The target is a DUF3783 domain-containing protein from Eubacteriales.

Target sequence: MGMLLAYELEKGTERELKDLAAALGHQVKIVGSSNYGDPLGYVAGIAGFKKSGIRDTEGKLGSEMLVFCGLDREAMDLLLAGLRERKLQIPLKAVITPHNIQWTSRMLYQELKKEHETMTAMKKSPL

Starting nanobody, numbered sequentially along the chain: QVQLQESGGGLVQPGGSLRLSCAASGTDIIDSALGWYRQAPGKERELVASIWDDDDQNYAESVEGRFTISRDNVKNTLYLQMNSLKPEDTAMYYCRDFLFQSWGQGTQVTVSS

This is the structural model for those sequences.
Amino acid sequence: MGMLLAYELEKGTERELKDLAAALGHQVKIVGSSNYGDPLGYVAGIAGFKKSGIRDTEGKLGSEMLVFCGLDREAMDLLLAGLRERKLQIPLKAVITPHNIQWTSRMLYQELKKEHETMTAMKKSPL
Amino acid sequence: QVQLQESGGGLVQPGGSLRLSCAASGTDIIDSALGWYRQAPGKERELVASIWDDDDQNYAESVEGRFTISRDNVKNTLYLQMNSLKPEDTAMYYCRDFLFQSWGQGTQVTVSS
Repeated sequence: MGMLLAYELEKGTERELKDLAAALGHQVKIVGSSNYGDPLGYVAGIAGFKKSGIRDTEGKLGSEMLVFCGLDREAMDLLLAGLRERKLQIPLKAVITPHNIQWTSRMLYQELKKEHETMTAMKKSPL
Repeated sequence: QVQLQESGGGLVQPGGSLRLSCAASGTDIIDSALGWYRQAPGKERELVASIWDDDDQNYAESVEGRFTISRDNVKNTLYLQMNSLKPEDTAMYYCRDFLFQSWGQGTQVTVSS
């Protein structure tokens, strides 16, 4: 059983994601802005992580984000295939790793957004 | 846990070619956006080529027309073909999986006469 952290999804996308996750045996947590300053491990409910005590004051992230926690290889493959089949396009996606588990949602979002903007600003190959 | 291992770097003369490989393990790369970054001494790490999960490819202006990014989903490997190499291309090259948030350890490319 894995956990999906959903950030600022459009309502139709959120509904489709919840249906897919339920079909595959995973939980979806809708993360509100009051928790954007907490460690990802805490937001995902992993033992040993605590609420930060630091309030995030920057408001909404501004884009959809989806974060995956606790899925093994086979579960991840099935989930990603389900997203493709349902055409659920959420450009900012990442797994929780030992490296980023202590980051806040805001920090992860800023990193993913910067990477995405860099990729989209690059020129496509003419060939 | 995803692991990325780069290979194929080395010393090459200006105008030469190298092909970098990035072997992935611990998951399939088919659904990942992937990229090659480089970092020259004294400079920030920069994205030079990227490939989306639908195989859409993008390049930094400094390498466009000389570098080609590709992937083999069966071999679970990302590639960077580097042609017409210039001294300015000298850097440590890193493979990046944006979905799994993974970096390789890097492979050195040195272009010198």

All structures and outcomes described here are computed predictions, not measurements.

Versus the starting design, which is the first template, N58R is predicted to bind equally well. In the binder's CDR2, N58 rests against target M122. Arginine also reaches target K123 and K124 and hydrogen-bonds to the backbone of target T120 and M122. However, it brings positive charge near target K124, which loses its salt bridge to binder D56. These effects may cancel, and the swap is not kept.

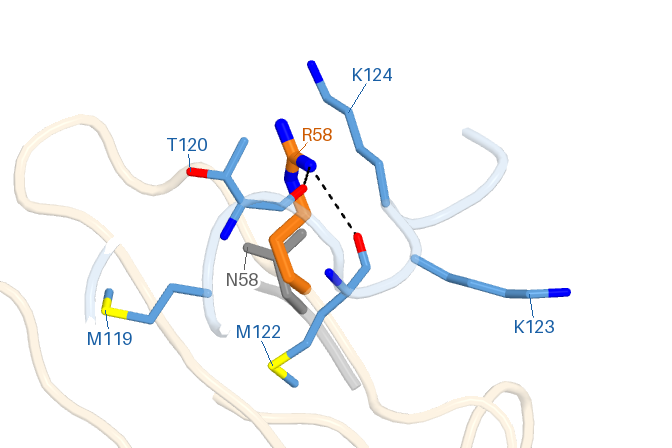
N58R beside target M119, T120, M122, K123 and K124, with the old side chain gray, the new one orange and target residues blue. Only one of the repeated predictions is pictured each time, with dashes for its possible hydrogen bonds; the text goes by what most predictions agree on, which may be fewer bonds.

Computationally, the variant carrying D28G + Y59V binds more favorably than the template. In CDR1, glycine gives up a salt bridge to target R73 but removes a negative charge near target D77. In CDR2, valine keeps the backbone hydrogen bond to target K123 and loses contact with target S125. Binder Y37 gains a hydrogen bond to target E115, while CDR3 packing shifts. Relief of repulsion may contribute, although neither swap is isolated. This variant becomes the template.

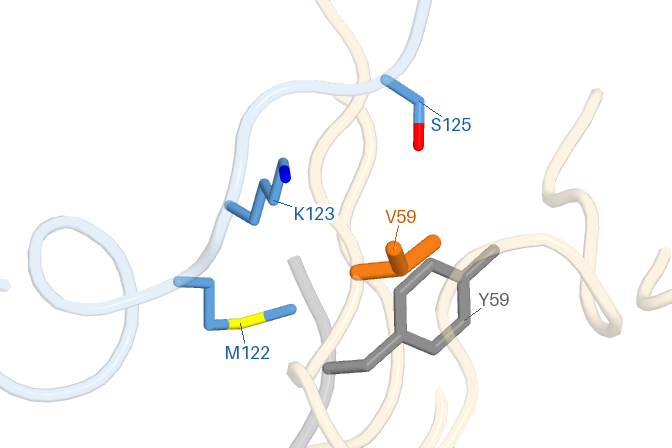
Y59V with target M122, K123 and S125.

When it comes to F100M, predicted binding stays where it was. Both side chains lie against target V95, suggesting that this CDR3 contact needs no aromatic ring. The template retains F100.

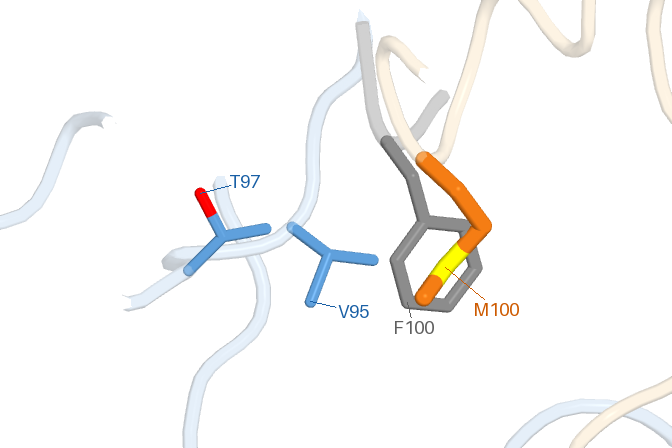
F100M with target V95 and T97.

Versus the template, G28F is expected to bind about as well. Glycine only grazes target R73, and phenylalanine finds no stable partner, so the added hydrophobic surface appears to go unused. G28 stays.

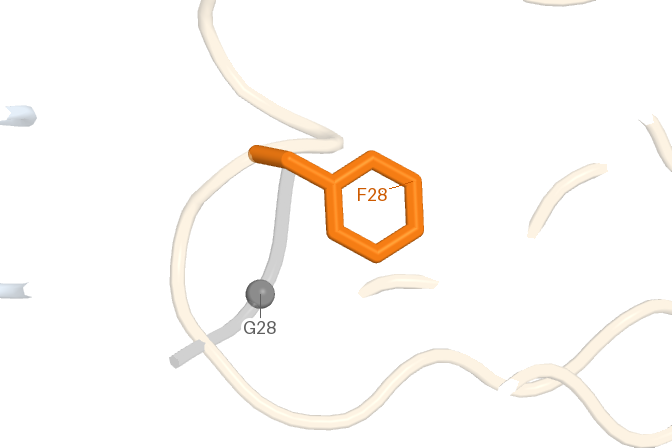
G28F, with the old binder overlaid on the new pose and no target residue near enough to draw.

In the calculations, the binder carrying T27D compares favorably with the template and replaces it. This CDR1 position keeps its backbone hydrogen bond to target R73 but stops packing against that residue, and binder D31 loses contact with target L80. Aspartate could complement the arginine's charge, but no salt bridge appears, and the contacts do not explain the gain.

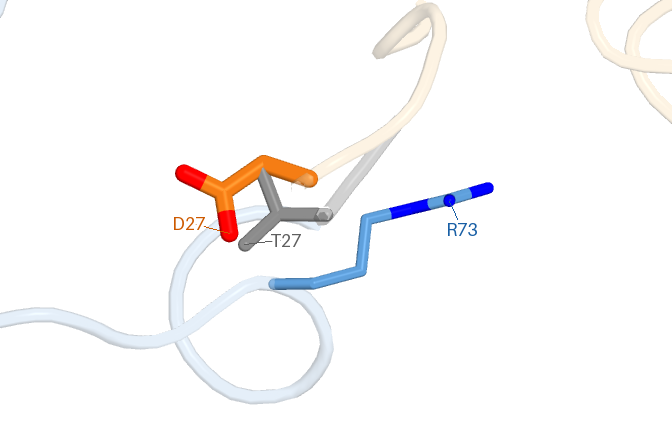
T27D beside target R73.

With Q57T, modelled binding holds steady. This CDR2 residue loses contact with target L127 but keeps its hydrogen bond to target S125. That bond joins backbone to backbone, which may explain why a shorter side chain is tolerated. The template keeps Q57.

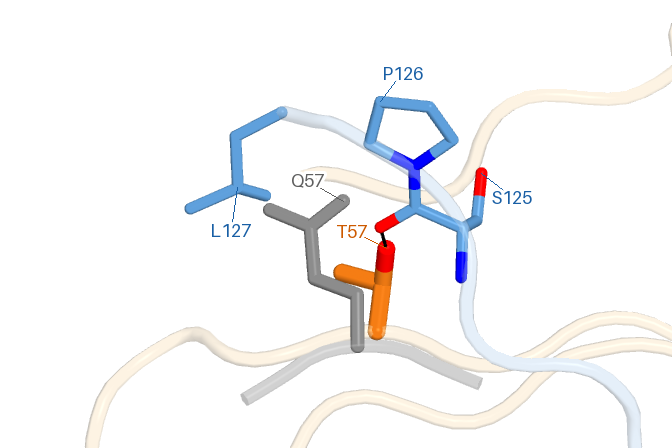
Q57T with target S125, P126 and L127.

Against the template, F98K + L99Y is predicted to bind worse. In CDR3, lysine preserves the contacts with target E115 and M119 and adds target H116. Binder L99 nestles among target F68, K93, A94 and V95, whereas tyrosine lies against target L80 and K93, still making the backbone bond to target V95. The larger, more polar ring may fit this mostly hydrophobic site poorly, but the lysine could also be responsible. Both swaps are dropped.

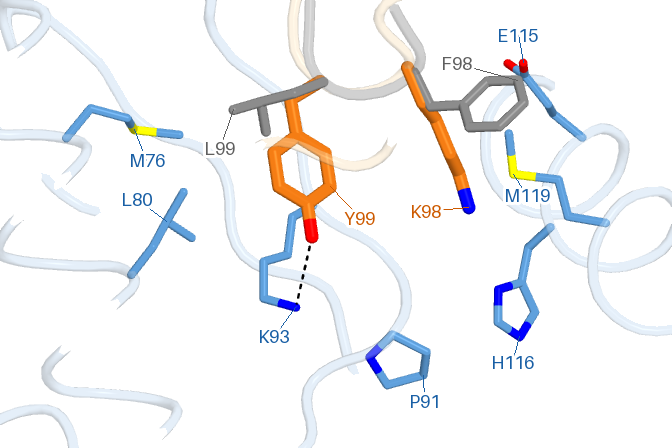
F98K + L99Y with target M76, L80, P91, K93, E115, H116 and M119.

Computationally, the variant carrying Q101E binds far less favorably than the template and is discarded. In CDR3, Q101 sits at the edge of contact with target K93, A94, V95, N100, L108 and L112. The variant cannot be placed reliably on the target, so its contacts are unknown. One possible cause is the cost of partly burying a charge among largely nonpolar neighbors.

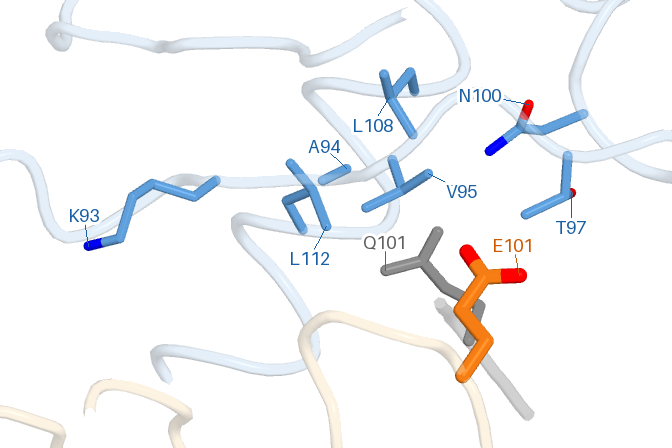
Q101E with target K93, A94, V95, T97, N100, L108 and L112.

As for D53T + V59I, both in CDR2, predicted binding gets worse. D53 only brushes target R84 and K93, and threonine makes no lasting contact. Isoleucine keeps the backbone bond to target K123. Elsewhere, binder I29 meets target M76, while binder D31 and W52 lose packing against target R84 and H116, respectively. These indirect losses may matter, since the swapped positions explain little. The template is unchanged.

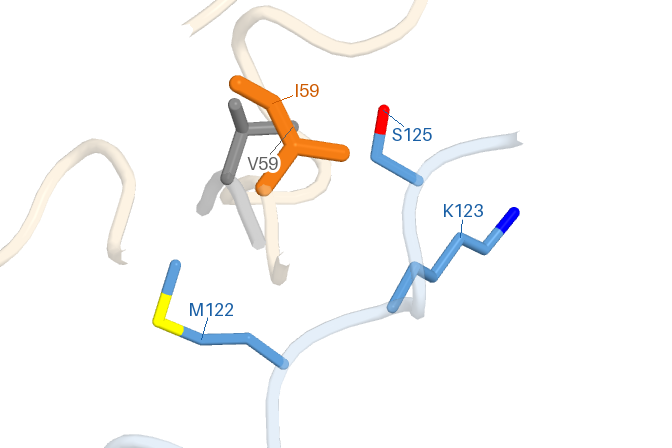
V59I with target M122, K123 and S125.

Versus the template, Q57W + R96Y is expected to bind worse. Tryptophan loses both the backbone bond to target S125 and the contact with target L127. In CDR3, tyrosine replaces the salt bridge to target E115 with packing and a hydrogen bond, and binder Y37 loses its own bond to that glutamate. Either the lost backbone pairing or the lost charge pairing could account for the decline. Neither swap is kept.

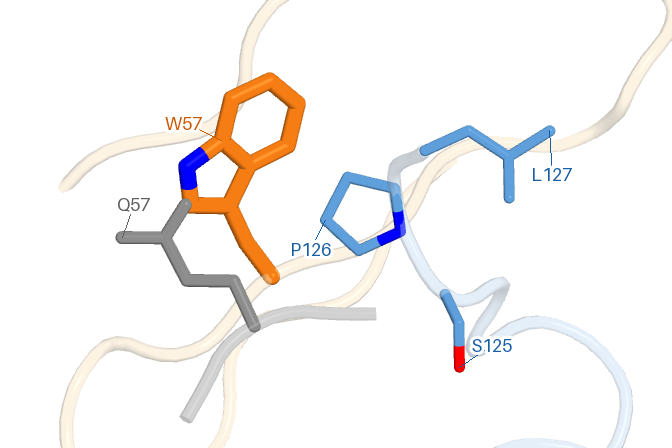
Q57W with target S125, P126 and L127.

In the model, the binder carrying V59P + Q101T binds comparably to the template, which stays in place. Proline has no amide hydrogen to donate, and the backbone bond to target K123 disappears, as does that between binder Q57 and target S125. Threonine turns a marginal contact with target N100 into a hydrogen bond. Binder D56 shifts its salt bridge from target K124 to K123, and binder R96 gains one with target E111. The gains plausibly offset the losses.

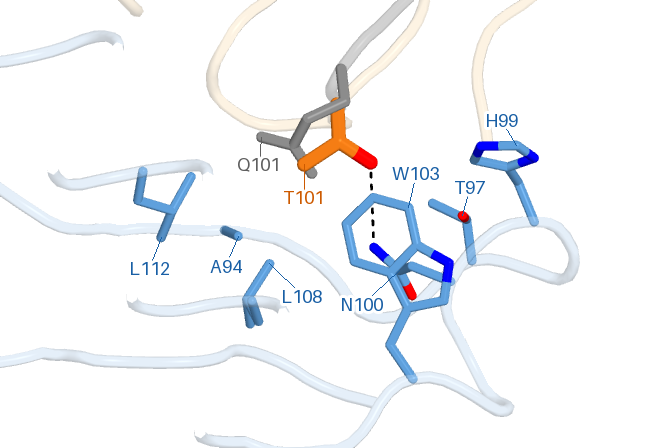
Q101T with target A94, T97, H99, N100, W103, L108 and L112.

When it comes to D27L + L99P, predicted binding gets far worse. Leucine at position 27 trades the backbone hydrogen bond to target R73 for packing against target D72 and R73. Proline retains the backbone bond to target V95 and contact with target K93, but no longer packs against target F68, A94 or V95. Underfilling this site is a plausible cause, though the CDR1 swap may contribute. The pair is dropped.

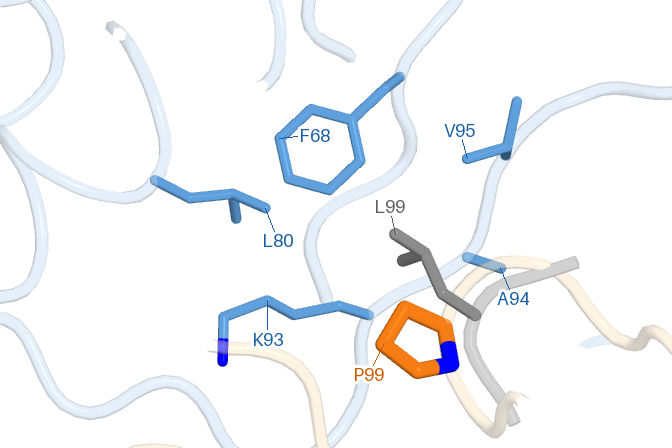
L99P with target F68, L80, K93, A94 and V95.

Versus the template, N58R + F98Y is predicted to bind better, and both swaps are carried forward. Where asparagine meets only target M122, arginine extends along target M119, T120 and M122 to K124, again hydrogen-bonding to the backbone. Tyrosine stays against target E115 but leaves target M119. Binder W52 gains a hydrogen bond to the backbone of target P91, and binder Q101 gains one to target N100, while binder Y37 and D56 lose their bonds to target E115 and K124. N58R alone is neutral in the starting design, so the gain may reflect the tyrosine, the combination or the altered template.

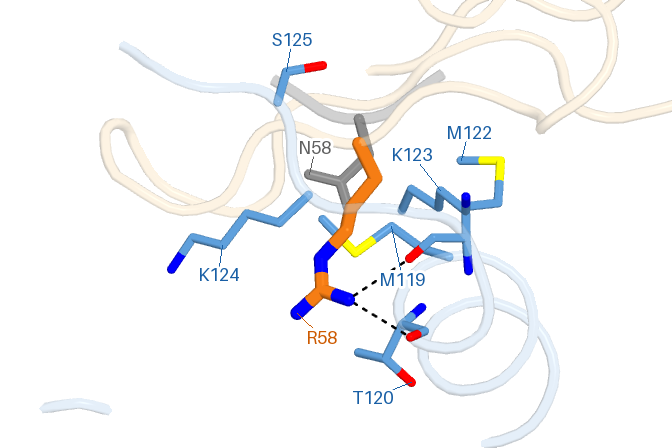
N58R with target M119, T120 and M122 to S125.

Computationally, the variant carrying I30Q + R58Q binds much less favorably than the template. In CDR1, position 30 exchanges packing against target R73 and M76 for a hydrogen bond to target D77, and binder D31 now lies near that like charge. Glutamine at position 58 loses the arginine's hydrogen bonds to the target backbone and its reach to target M119 and T120. The bonds from binder W52 and Q101 also vanish, although the D56 salt bridge returns. Either swap could be costly, and neither is kept.

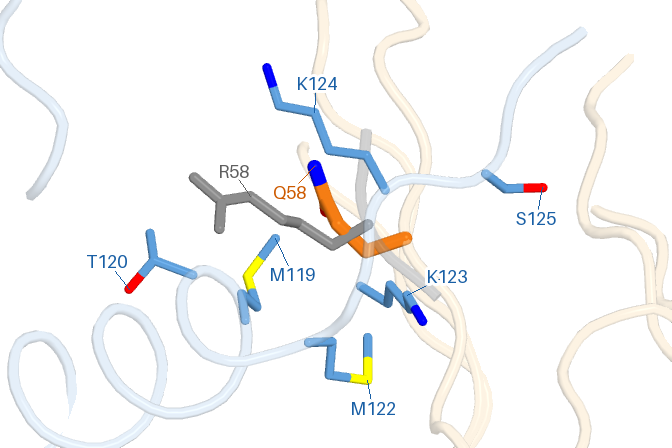
R58Q with target M119, T120 and M122 to S125.

With G28P + V59A, modelled binding falls sharply. Proline presses more closely on target R73 than glycine does, and alanine keeps the backbone bond to target K123, so local contacts do not explain the drop. Binder W52 and Q101 lose their hydrogen bonds, and binder R58 leaves target M119, which may indicate altered loop geometry. The template stands.

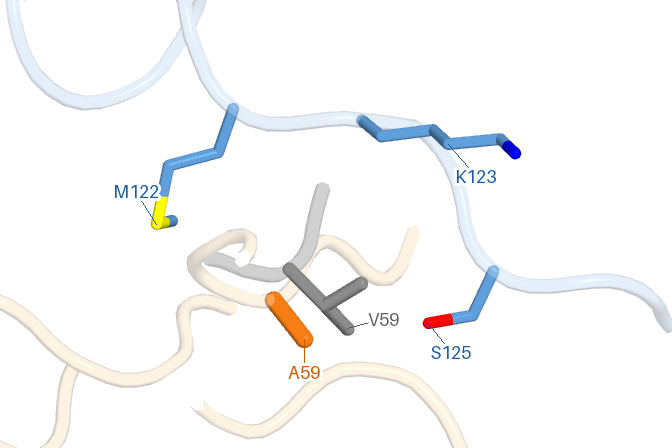
V59A with target M122, K123 and S125.

Against the template, D53Y is expected to bind better, and it is adopted. In this template the CDR2 aspartate only skims target Q89. Tyrosine settles against target P91 and K93 and makes a backbone hydrogen bond to target R84. Binder D31 regains target L80, although binder R71 sits near the like charge of target R84. The ring probably covers surface that aspartate and threonine are too short to reach.

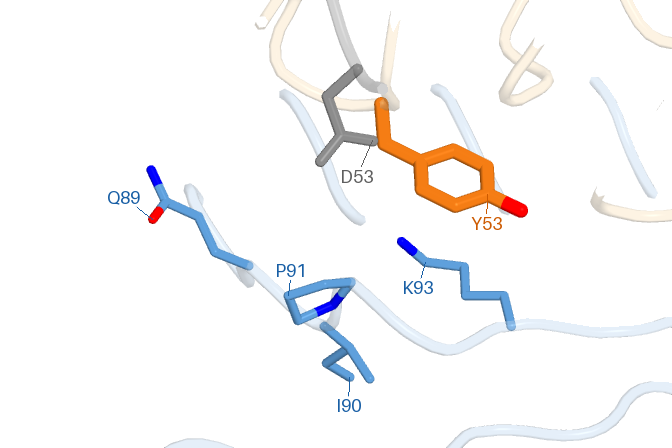
D53Y with target Q89, I90, P91 and K93.

In the calculations, the binder carrying D27T binds comparably to the template, which keeps D27. Aspartate now has only glancing contact with target R73, while threonine packs against it, and binder Y53 gains a hydrogen bond to the backbone of target K93. This neutral reversal suggests that the earlier advantage of aspartate depends on the surrounding sequence.

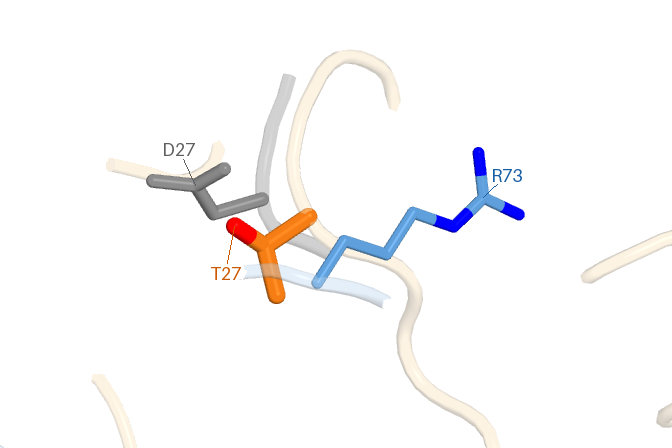
D27T beside target R73.

The best design overall carries T27D + D28G + D53Y + N58R + Y59V + F98Y. It is predicted to bind far better than the starting nanobody, and its interface is modelled with confidence.

Final sequence: QVQLQESGGGLVQPGGSLRLSCAASGDGIIDSALGWYRQAPGKERELVASIWYDDDQRVAESVEGRFTISRDNVKNTLYLQMNSLKPEDTAMYYCRDYLFQSWGQGTQVTVSS

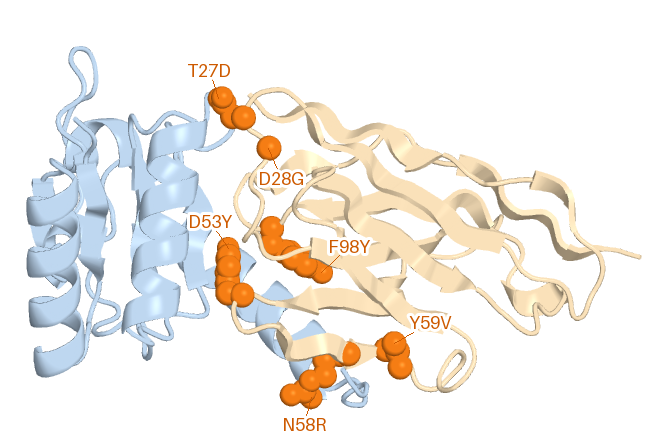
The final complex, with the target pale blue, the binder pale orange and side chains that differ from the start as orange spheres.

Against this target, the predictions favor a binder that combines backbone pairing with well-fitted side chains. In CDR3, they favor leucine at position 99, bonded to the backbone of target V95 and seated against target F68, M76, K93 and A94. Binder R96 supplies a positive partner for target E115, with aromatic Y98 alongside, while position 100 accepts phenylalanine or methionine.

In CDR2, the favored arrangement places aromatic W52 and Y53 against target P91, with Y53 supported by an isolated swap. The long side chain of binder R58 follows the target from M119 to K124, and the backbones of binder Q57 and V59 pair with target S125 and K123. In CDR1, D31 forms a salt bridge with target R84, and position 28 accepts glycine or phenylalanine. The binder framework adds hydrophobic L47 against target T118, M119 and M122, and acidic E64 against target K123.

The clearest thing to avoid in these predictions is glutamate at binder position 101. Variants with tyrosine or proline at 99, or carrying Q57W + R96Y, D53T + V59I, I30Q + R58Q or G28P + V59A, are also disfavored, although paired swaps leave the individual causes unresolved.